Q: What surface does this antibody Fv cover on its target, an SRCR domain-containing protein from Pseudomonadota?

Target: MPGALMHLGAAVTCAHGGPATPTSPYSRVTLSGRAVVTVAGSYTVAYCNLPSAAAALRCVAGQWLSGTTRVFAGGRALALDTSLSLCVPNGAPLVVLDCQTRVSAV

Starting Fv: VH: EVQLVQSGAEVKKPGASVKVSCKASGYTSTRSAIHWVRQAPGQGLEWIGGIIPGYGRTYYRRKFQGRVTMTADTSTSTVYMELSSLRSEDTAVYYCARPTDYYYFYPSPFDYWGQGTLVTVSS VL: DVQVTQSPSSLSASVGDRVTITCRSSQSLLPGYGYKYLSWYLHKPGKAPQLLIYDASNRASGVPDRFSGSGSGTDFTLTISSLQPEDFATYYCLQSFNRYNTFGQGTKVEIK

In silico complex, binder last:
């Protein structure tokens, strides 16, 4: 199944509802003026909702682990809303709540 | 206390569609996913998919892709699962379920469950 | 899709027995990070499933200490240290991978 290309400004969180923001979007490729996100580009996660008893496990960062196989930016695959992902330290995935639907890739 | 209350039992003919509702009451986050799980007679539990109500974001098991549609009405805290092109194999109890308070989306665990809705598909 | 297999499919046991159920996935859940998005459920006819264990080893609220979970990667175990009369039920593991969920086929625990 192809996926929608990920971009700066898409609504992304950790699995615990903490907002996730790209730290190094690839600005040379844009989708309606918003930079794309590559595989291994990191996200900062804020306000992970794990309780204080598990605070040391709260998500602080995340990244896409898989992406496009035929399209690249800066030598890296592009992240898709269907991509594998990982947040640290607890191993939870990133969750796409909303993103553009006009452009998809494989 | 969080409660998930589902619509009543349905009897359908093959080829028809069914739409089951799941209303959350008590404390509810509009960001929390609602998932659907079924159990056919003599079978195990089967996950169908999920929806994030405030965003309308859906995720369906491949087997159901193309036959299932999940929607949400956040003003009434209600989600719906519609299954089309029904077959006798779709006879099952359908449950809605919600992740625990700290796992809003994926992956589950499911700590809150609806009471179940029996859907019977017969000729 | 990830395949999830429980073993055994059924077992007979007596009150007081130690019971072990295993759950194995066809795909490792993110090697090297110890990802453990696996949960265990108890299900009795006519009732909704009940969460027992989440994240492989954490007991859900109100679940007795006799239930424990362990494992990582592809292999996970539910143990009931001393089976009680209310524990005769069907048990399911649920493995979550990249926003998709897969139940094992179930393990029926019956009274001997």
């Amino acid at each position: 199944m192809p996926g929608a290309l990920m971009h700066l400004g898409a609504a992304v969180t950790c699995a615990h509802g903490g907002p996730a923001t790209p730290t190094s979007p690839y600005s040379r490729v844009t989708l309606s003026g918003r930079a794309v996100v590559t595989v291994a580009g990191s996200y900062t996660v804020a306000y992970c909702n794990l309780p204080s008893a598990a605070a040391a496990l709260r998500c602080v960062a995340g990244q896409w682990l898989s992406g496009t196989t035929r399209v690249f930016a800066g030598g890296r695959a592009l992240a898709l809303d269907t991509s594998l992902s990982l947040c640290v330290p607890n191993g939870a995935p990133l969750v796409v709540l909303d993103c553009q639907t006009r452009v998809s890739a494989v | 206390e969080v409660q998930l209350v589902q619509s009543g039992a349905e009897v359908k003919k093959p080829g028809a569609s069914v739409k089951v509702s799941c209303k959350a009451s008590g404390y509810t986050s509009t960001r929390s996913a609602i998932h659907w799980v079924r159990q056919a007679p003599g079978q195990g539990l089967e996950w169908i998919g999920g929806i994030i109500p405030g965003y309308g974001r859906t995720y369906y098991r491949r087997k159901f892709q193309g036959r299932v549609t999940m929607t949400a009405d956040t003003s009434t805290s209600t989600v719906y699962m519609e299954l089309s092109s029904l077959r006798s194999e779709d006879t099952a109890v359908y449950y809605c379920a919600r992740p625990t308070d700290y796992y809003y989306f994926y992956p589950s665990p499911f700590d809150y469950w609806g009471q179940g809705t029996l859907v019977t598909v017969s000729s | 899709d990830v395949q999830v297999t429980q073993s055994p499919s059924s077992l007979s046991a007596s009150v007081g027995d130690r019971v072990t159920i295993t759950c194995r996935s066809s795909q490792s859940l993110l090697p090297g990070y110890g990802y453990k998005y696996l949960s265990w459920y108890l299900h009795k006819p006519g009732k909704a499933p009940q969460l027992l264990i989440y994240d492989a080893s954490n007991r859900a609220s109100g679940v007795p200490d006799r239930f424990s979970g362990s494992g990582s990667g592809t292999d996970f175990t539910l143990t009931i240290s001393s089976l009680q009369p209310e524990d005769f039920a069907t048990y399911y593991c649920l493995q979550s991978f990249n926003r998709y969920n897969t139940f094992g086929q179930g393990t029926k625990v019956e009274i001997k």

A: It covers strands and loops from Asp81 to Leu97, rich in leucine, valine and proline, along with loops around His16 and Leu50. Target residues carry no prefix, while H: and L: mark the antibody's heavy and light chains, each numbered sequentially. All structures and binding effects here are computed, and none is measured.

Q: What does glutamate in place of H:Asp101 do?

A: Predicted affinity is about the same, so the starting design stays. Neither acid makes steady contact with the target from this CDR-H3 position, which may be why the extra length matters little.

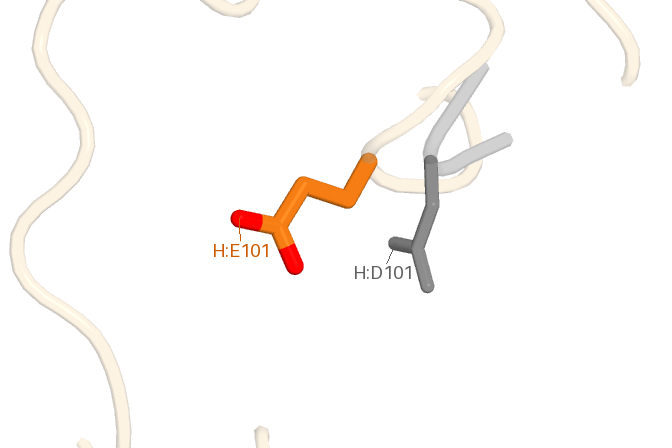
Glutamate (orange, new) in place of H:Asp101 (gray, old), with no target residue (blue in other close-ups) near enough to draw. Dashes in these pictures mark polar contacts in a single prediction; some don't hold up in repeat predictions, and the text doesn't count them.

Q: And phenylalanine in place of H:Tyr106?

A: Predicted affinity rises, making this the best design so far. The CDR-H3 tyrosine only grazes Ala15, Pro93 and Val95, whereas phenylalanine settles against Pro93. Its neighbor H:Phe105 gains a backbone-to-backbone hydrogen bond with Ala15, and L:Tyr37 reaches Asn90 and Gly91, though H:Arg57 loses its bond to Val96. Shedding the hydroxyl probably suits this nonpolar patch.

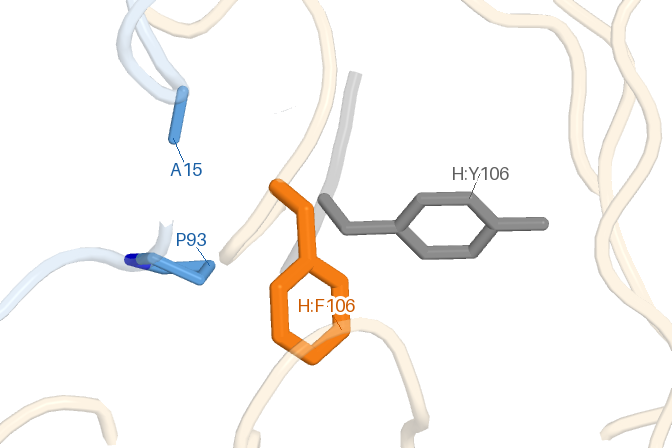
Phenylalanine in place of H:Tyr106, beside target Ala15 and Pro93.

Q: What about glycine in place of L:Asn98 with isoleucine in place of L:Arg99?

A: Predicted affinity falls sharply. Before the change, this CDR-L3 asparagine rests on Leu84, while the arginine lies against Pro93 and hydrogen-bonds to the backbone of Asp81, Ser83 and Leu94. The mutant cannot be placed reliably on the target. Isoleucine's side chain cannot make those bonds, and glycine may loosen the loop, so either could be responsible.

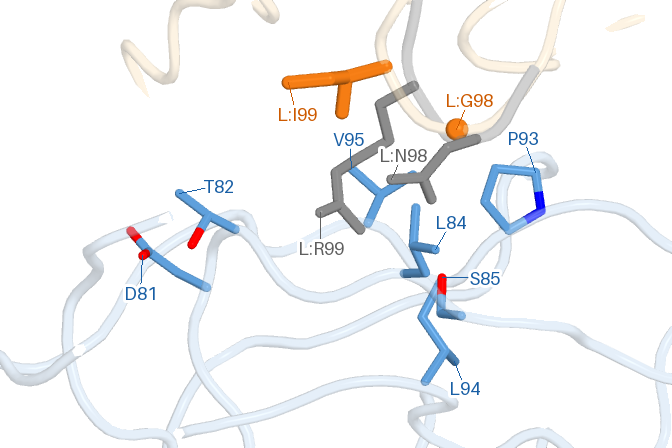
Glycine in place of L:Asn98 and isoleucine in place of L:Arg99, laid onto the earlier pose near target Asp81, Leu84, Pro93 and Leu94.

Q: How does glutamine in place of H:Tyr103 fare alongside phenylalanine in place of L:Asn98?

A: The pair lowers predicted affinity and is dropped. The CDR-H3 tyrosine lies against His16 and Leu50, while glutamine meets Asn49 instead. The new phenylalanine keeps Leu84 and adds Ser85, but neighboring L:Arg99 loses its bond to Leu94. The cost could come from either chain.

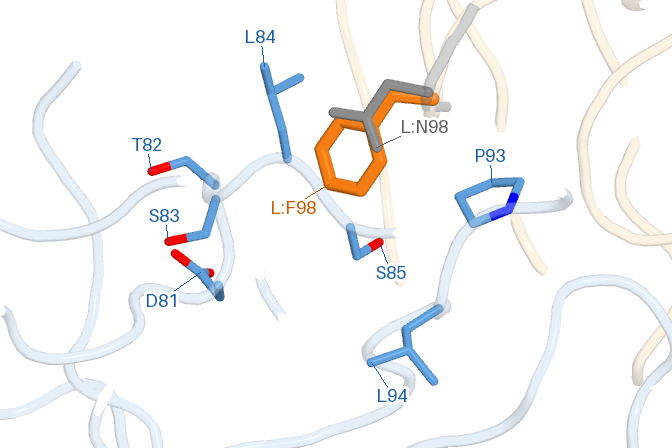
Phenylalanine in place of L:Asn98, near target Leu84, Ser85 and Leu94.

Q: What happens with proline in place of H:Phe105 and tyrosine back in place of H:Phe106?

A: There is a large fall in predicted affinity, and no dependable bound structure emerges. H:Phe105 normally contacts Gly17, Val95 and Leu97 and bonds through its backbone to Ala15. Proline lacks an amide hydrogen and restricts the backbone, so it could disrupt that arrangement. However, the mutant also undoes the favorable change beside Pro93, so proline cannot take all the blame.

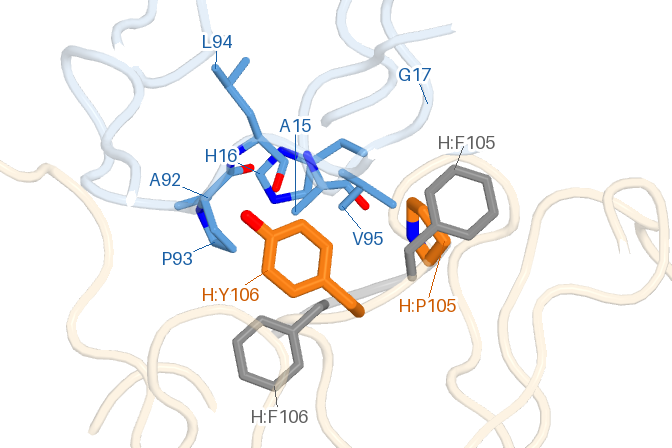
Proline in place of H:Phe105 and tyrosine in place of H:Phe106, laid onto the earlier pose near target Ala15, Gly17, Pro93 and Val95.

Q: And leucine in place of L:Tyr33?

A: Predicted affinity hardly moves, and tyrosine stays. Both side chains lean on Leu86 from CDR-L1, suggesting that an aliphatic group can stand in for the ring at this contact.

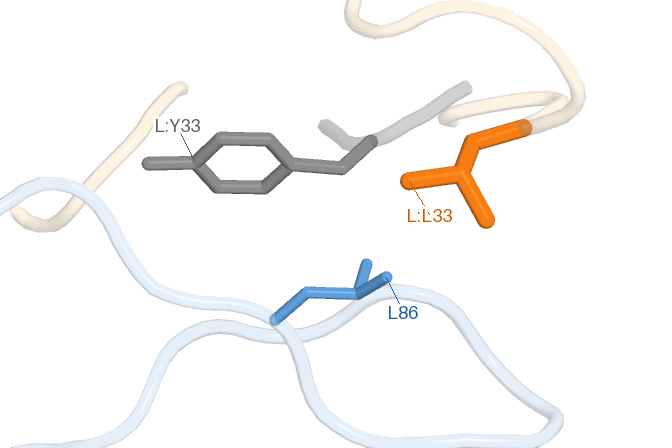
Leucine in place of L:Tyr33 beside target Leu86, with the old binder laid onto the new pose.

Q: What does valine in place of H:Phe105 do?

A: It raises predicted affinity and gives the best design so far. Valine keeps the backbone bond to Ala15 and nestles against that residue, giving up the ring's contacts with Gly17, Val95 and Leu97. H:Phe106 now reaches Val95, and H:Tyr103 takes over Asn49 and Pro51 from its neighbors. A smaller side chain may let CDR-H3 sit more snugly.

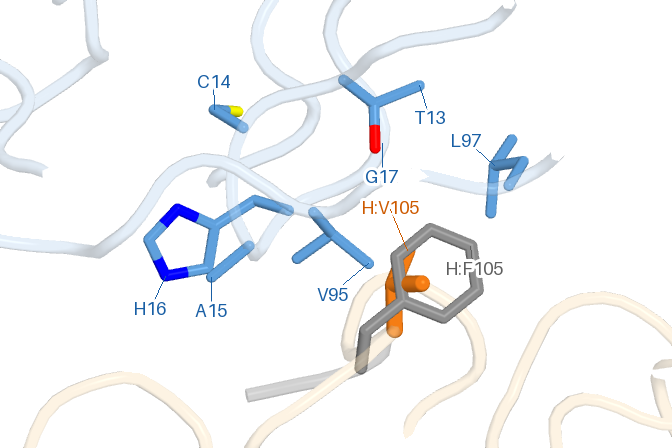
Valine in place of H:Phe105, near target Ala15, Gly17, Val95 and Leu97.

Q: How about valine in place of L:Arg99?

A: Predicted affinity falls steeply. In the best design so far, arginine touches Pro93 and hydrogen-bonds to Ser85 and the backbone of Ser83 and Leu94. The mutant binds in a different modelled pose, with valine merely brushing Ala11 and Leu97. The lost hydrogen bonds probably help position the light chain.

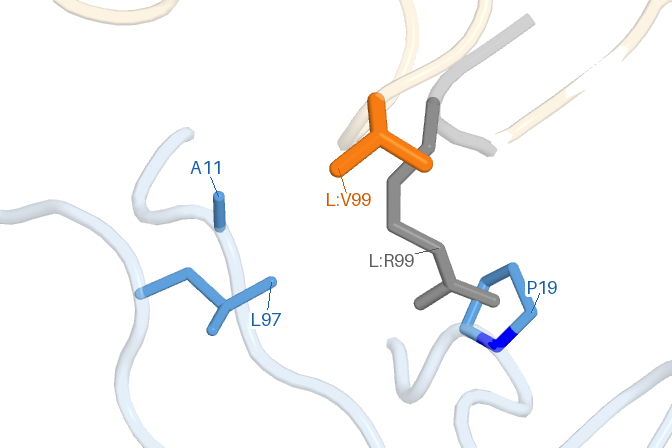
Valine in place of L:Arg99 near target Ala11, Pro19 and Leu97, with the old binder laid onto the new pose.

Q: What about leucine in place of H:Ser32 with threonine in place of H:Ser108?

A: Predicted affinity falls, so both serines stay. Neither position, in CDR-H1 and CDR-H3 respectively, steadily touches the target before or after. Elsewhere L:Tyr37 loses a hydrogen bond to His16 but gains one to Gly91, and the contacts do not clearly explain the result.

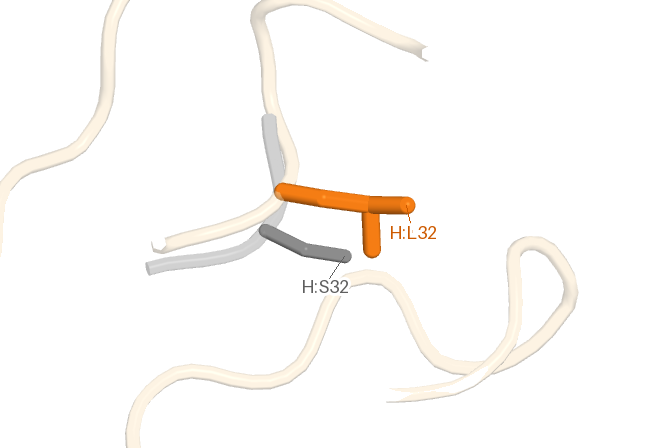
Leucine in place of H:Ser32, with no target residue near enough to draw.

Q: And leucine in place of H:Tyr55?

A: This mutant has far lower predicted affinity. The CDR-H2 tyrosine lies against Leu97, and with leucine the antibody's placement becomes uncertain. Hydrophobicity alone seems insufficient here, and the ring's reach or flat face may matter.

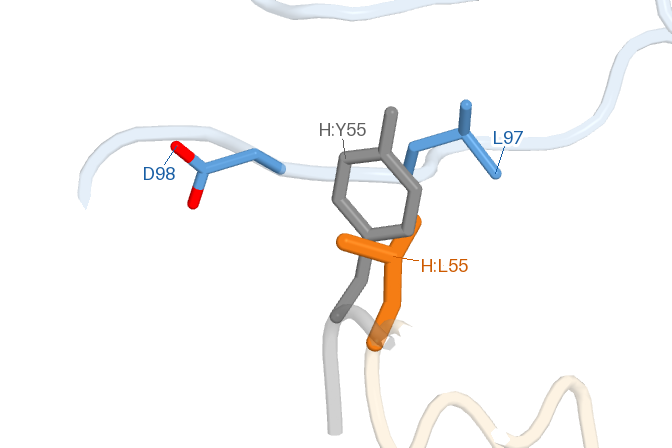
Leucine in place of H:Tyr55, beside target Leu97 and Asp98.

Q: What comes of glutamate in place of H:Asp101 together with asparagine in place of L:Arg99?

A: Predicted affinity rises, and both mutations enter the best design so far. Asparagine retains the Pro93 contact and the hydrogen bond to the Leu94 backbone, though not arginine's bonds to Ser83 and Ser85. H:Pro107 gains contact with Ala15. Glutamate still has no steady partner and made little difference alone in the starting design. That points toward asparagine, but neither mutation is isolated in this background.

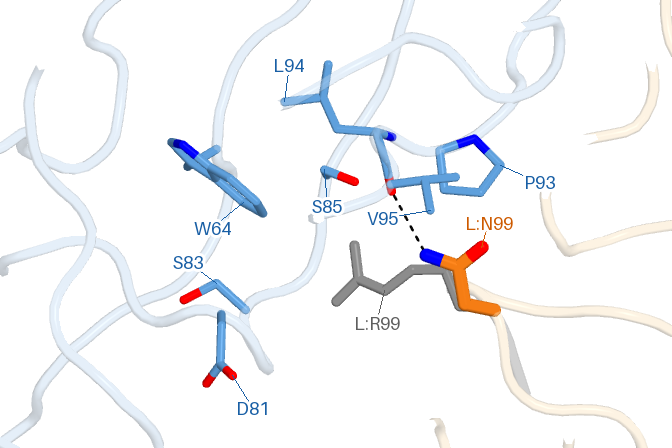
Asparagine in place of L:Arg99, near target Ser83, Ser85, Pro93 and Leu94.

Q: How does valine in place of H:Ile52 fare?

A: Predicted affinity is essentially unchanged, and isoleucine stays. It skims Val95 and Leu97 from CDR-H2, while valine sits more firmly against Leu97. Either branched side chain seems to fit.

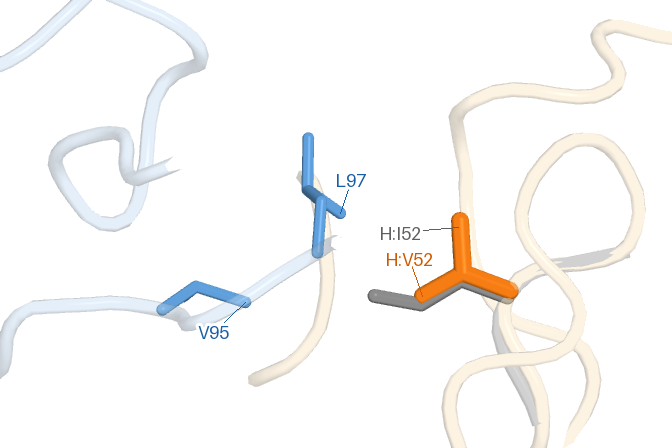
Valine in place of H:Ile52, beside target Val95 and Leu97.

Q: What about threonine in place of H:Arg57?

A: A large drop in predicted affinity follows. This CDR-H2 arginine forms a salt bridge with Asp81, hydrogen-bonds to the backbone of Asp81 and Val96, and lies along both residues and Leu97. The mutant has no trustworthy bound position. Short, uncharged threonine presumably can neither span that distance nor pair with the acid.

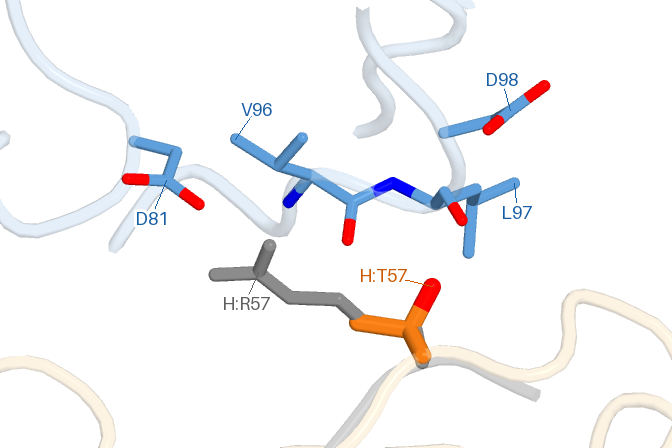
Threonine in place of H:Arg57, laid onto the earlier pose near target Asp81, Val96 and Leu97.

Q: And asparagine in place of L:Tyr33?

A: Predicted affinity falls a long way. Tyrosine by now covers Leu86, Val88, Pro89 and Gly91, whereas asparagine makes only glancing contact with Pro89, Asn90 and Gly91. Since leucine is tolerated in an earlier design, the likely need is for a sizable nonpolar surface.

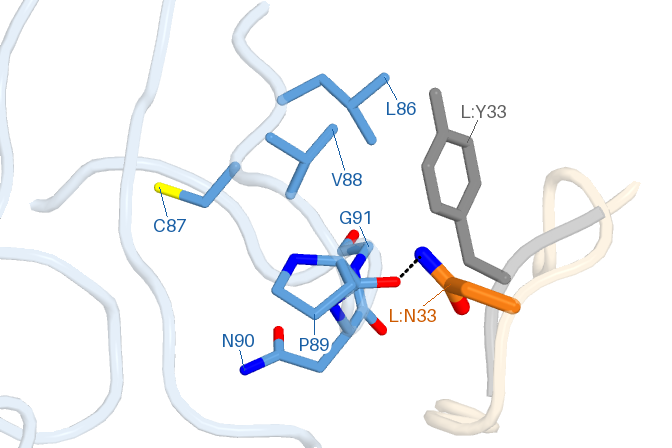
Asparagine in place of L:Tyr33, near target Leu86, Val88, Pro89 and Gly91.

Q: Which design is best overall?

A: It is the one with glutamate in place of H:Asp101, valine in place of H:Phe105, phenylalanine in place of H:Tyr106 and asparagine in place of L:Arg99. Its predicted affinity is far above that of the starting design, and its interface is modelled with confidence.

Final Fv: VH: EVQLVQSGAEVKKPGASVKVSCKASGYTSTRSAIHWVRQAPGQGLEWIGGIIPGYGRTYYRRKFQGRVTMTADTSTSTVYMELSSLRSEDTAVYYCARPTEYYYVFPSPFDYWGQGTLVTVSS VL: DVQVTQSPSSLSASVGDRVTITCRSSQSLLPGYGYKYLSWYLHKPGKAPQLLIYDASNRASGVPDRFSGSGSGTDFTLTISSLQPEDFATYYCLQSFNNYNTFGQGTKVEIK

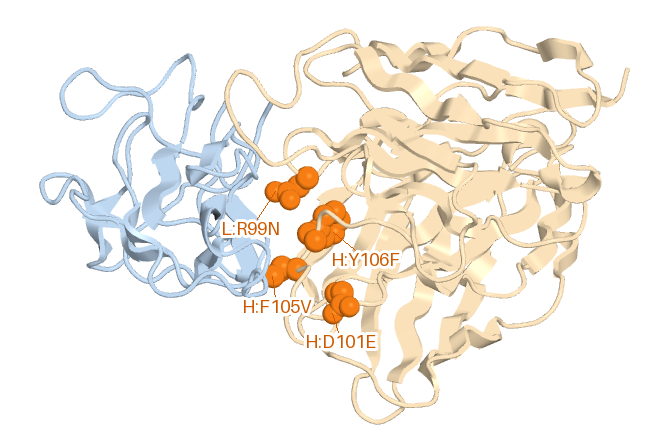
The final complex, with the target pale blue, the binder pale orange and the side chains that differ from the start as orange spheres.

Q: So what does this target want from a binder?

A: The predictions favor nonpolar cover for its leucines, valines and prolines, held in position by hydrogen bonds to its exposed backbone. In CDR-H3, that means compact valine at H:105 with its backbone bonded to Ala15, and phenylalanine at H:106 against Val95. H:Tyr103 spans His16 and the Leu50 loop, though its own contribution is not isolated. In CDR-H2, they favor tyrosine at H:55 on Leu97 and arginine at H:57 bridging Asp81 and Val96. In the light chain, they favor a large hydrophobic residue at L:33 over Leu86, and a hydrogen-bond donor such as asparagine at L:99 facing the Leu94 backbone.

They argue against leucine at H:55, threonine at H:57, asparagine at L:33 and branched nonpolar residues at L:99. Proline at H:105, glycine or phenylalanine at L:98, and larger residues at H:32 and H:108 are suspect too, though only on the evidence of paired mutations.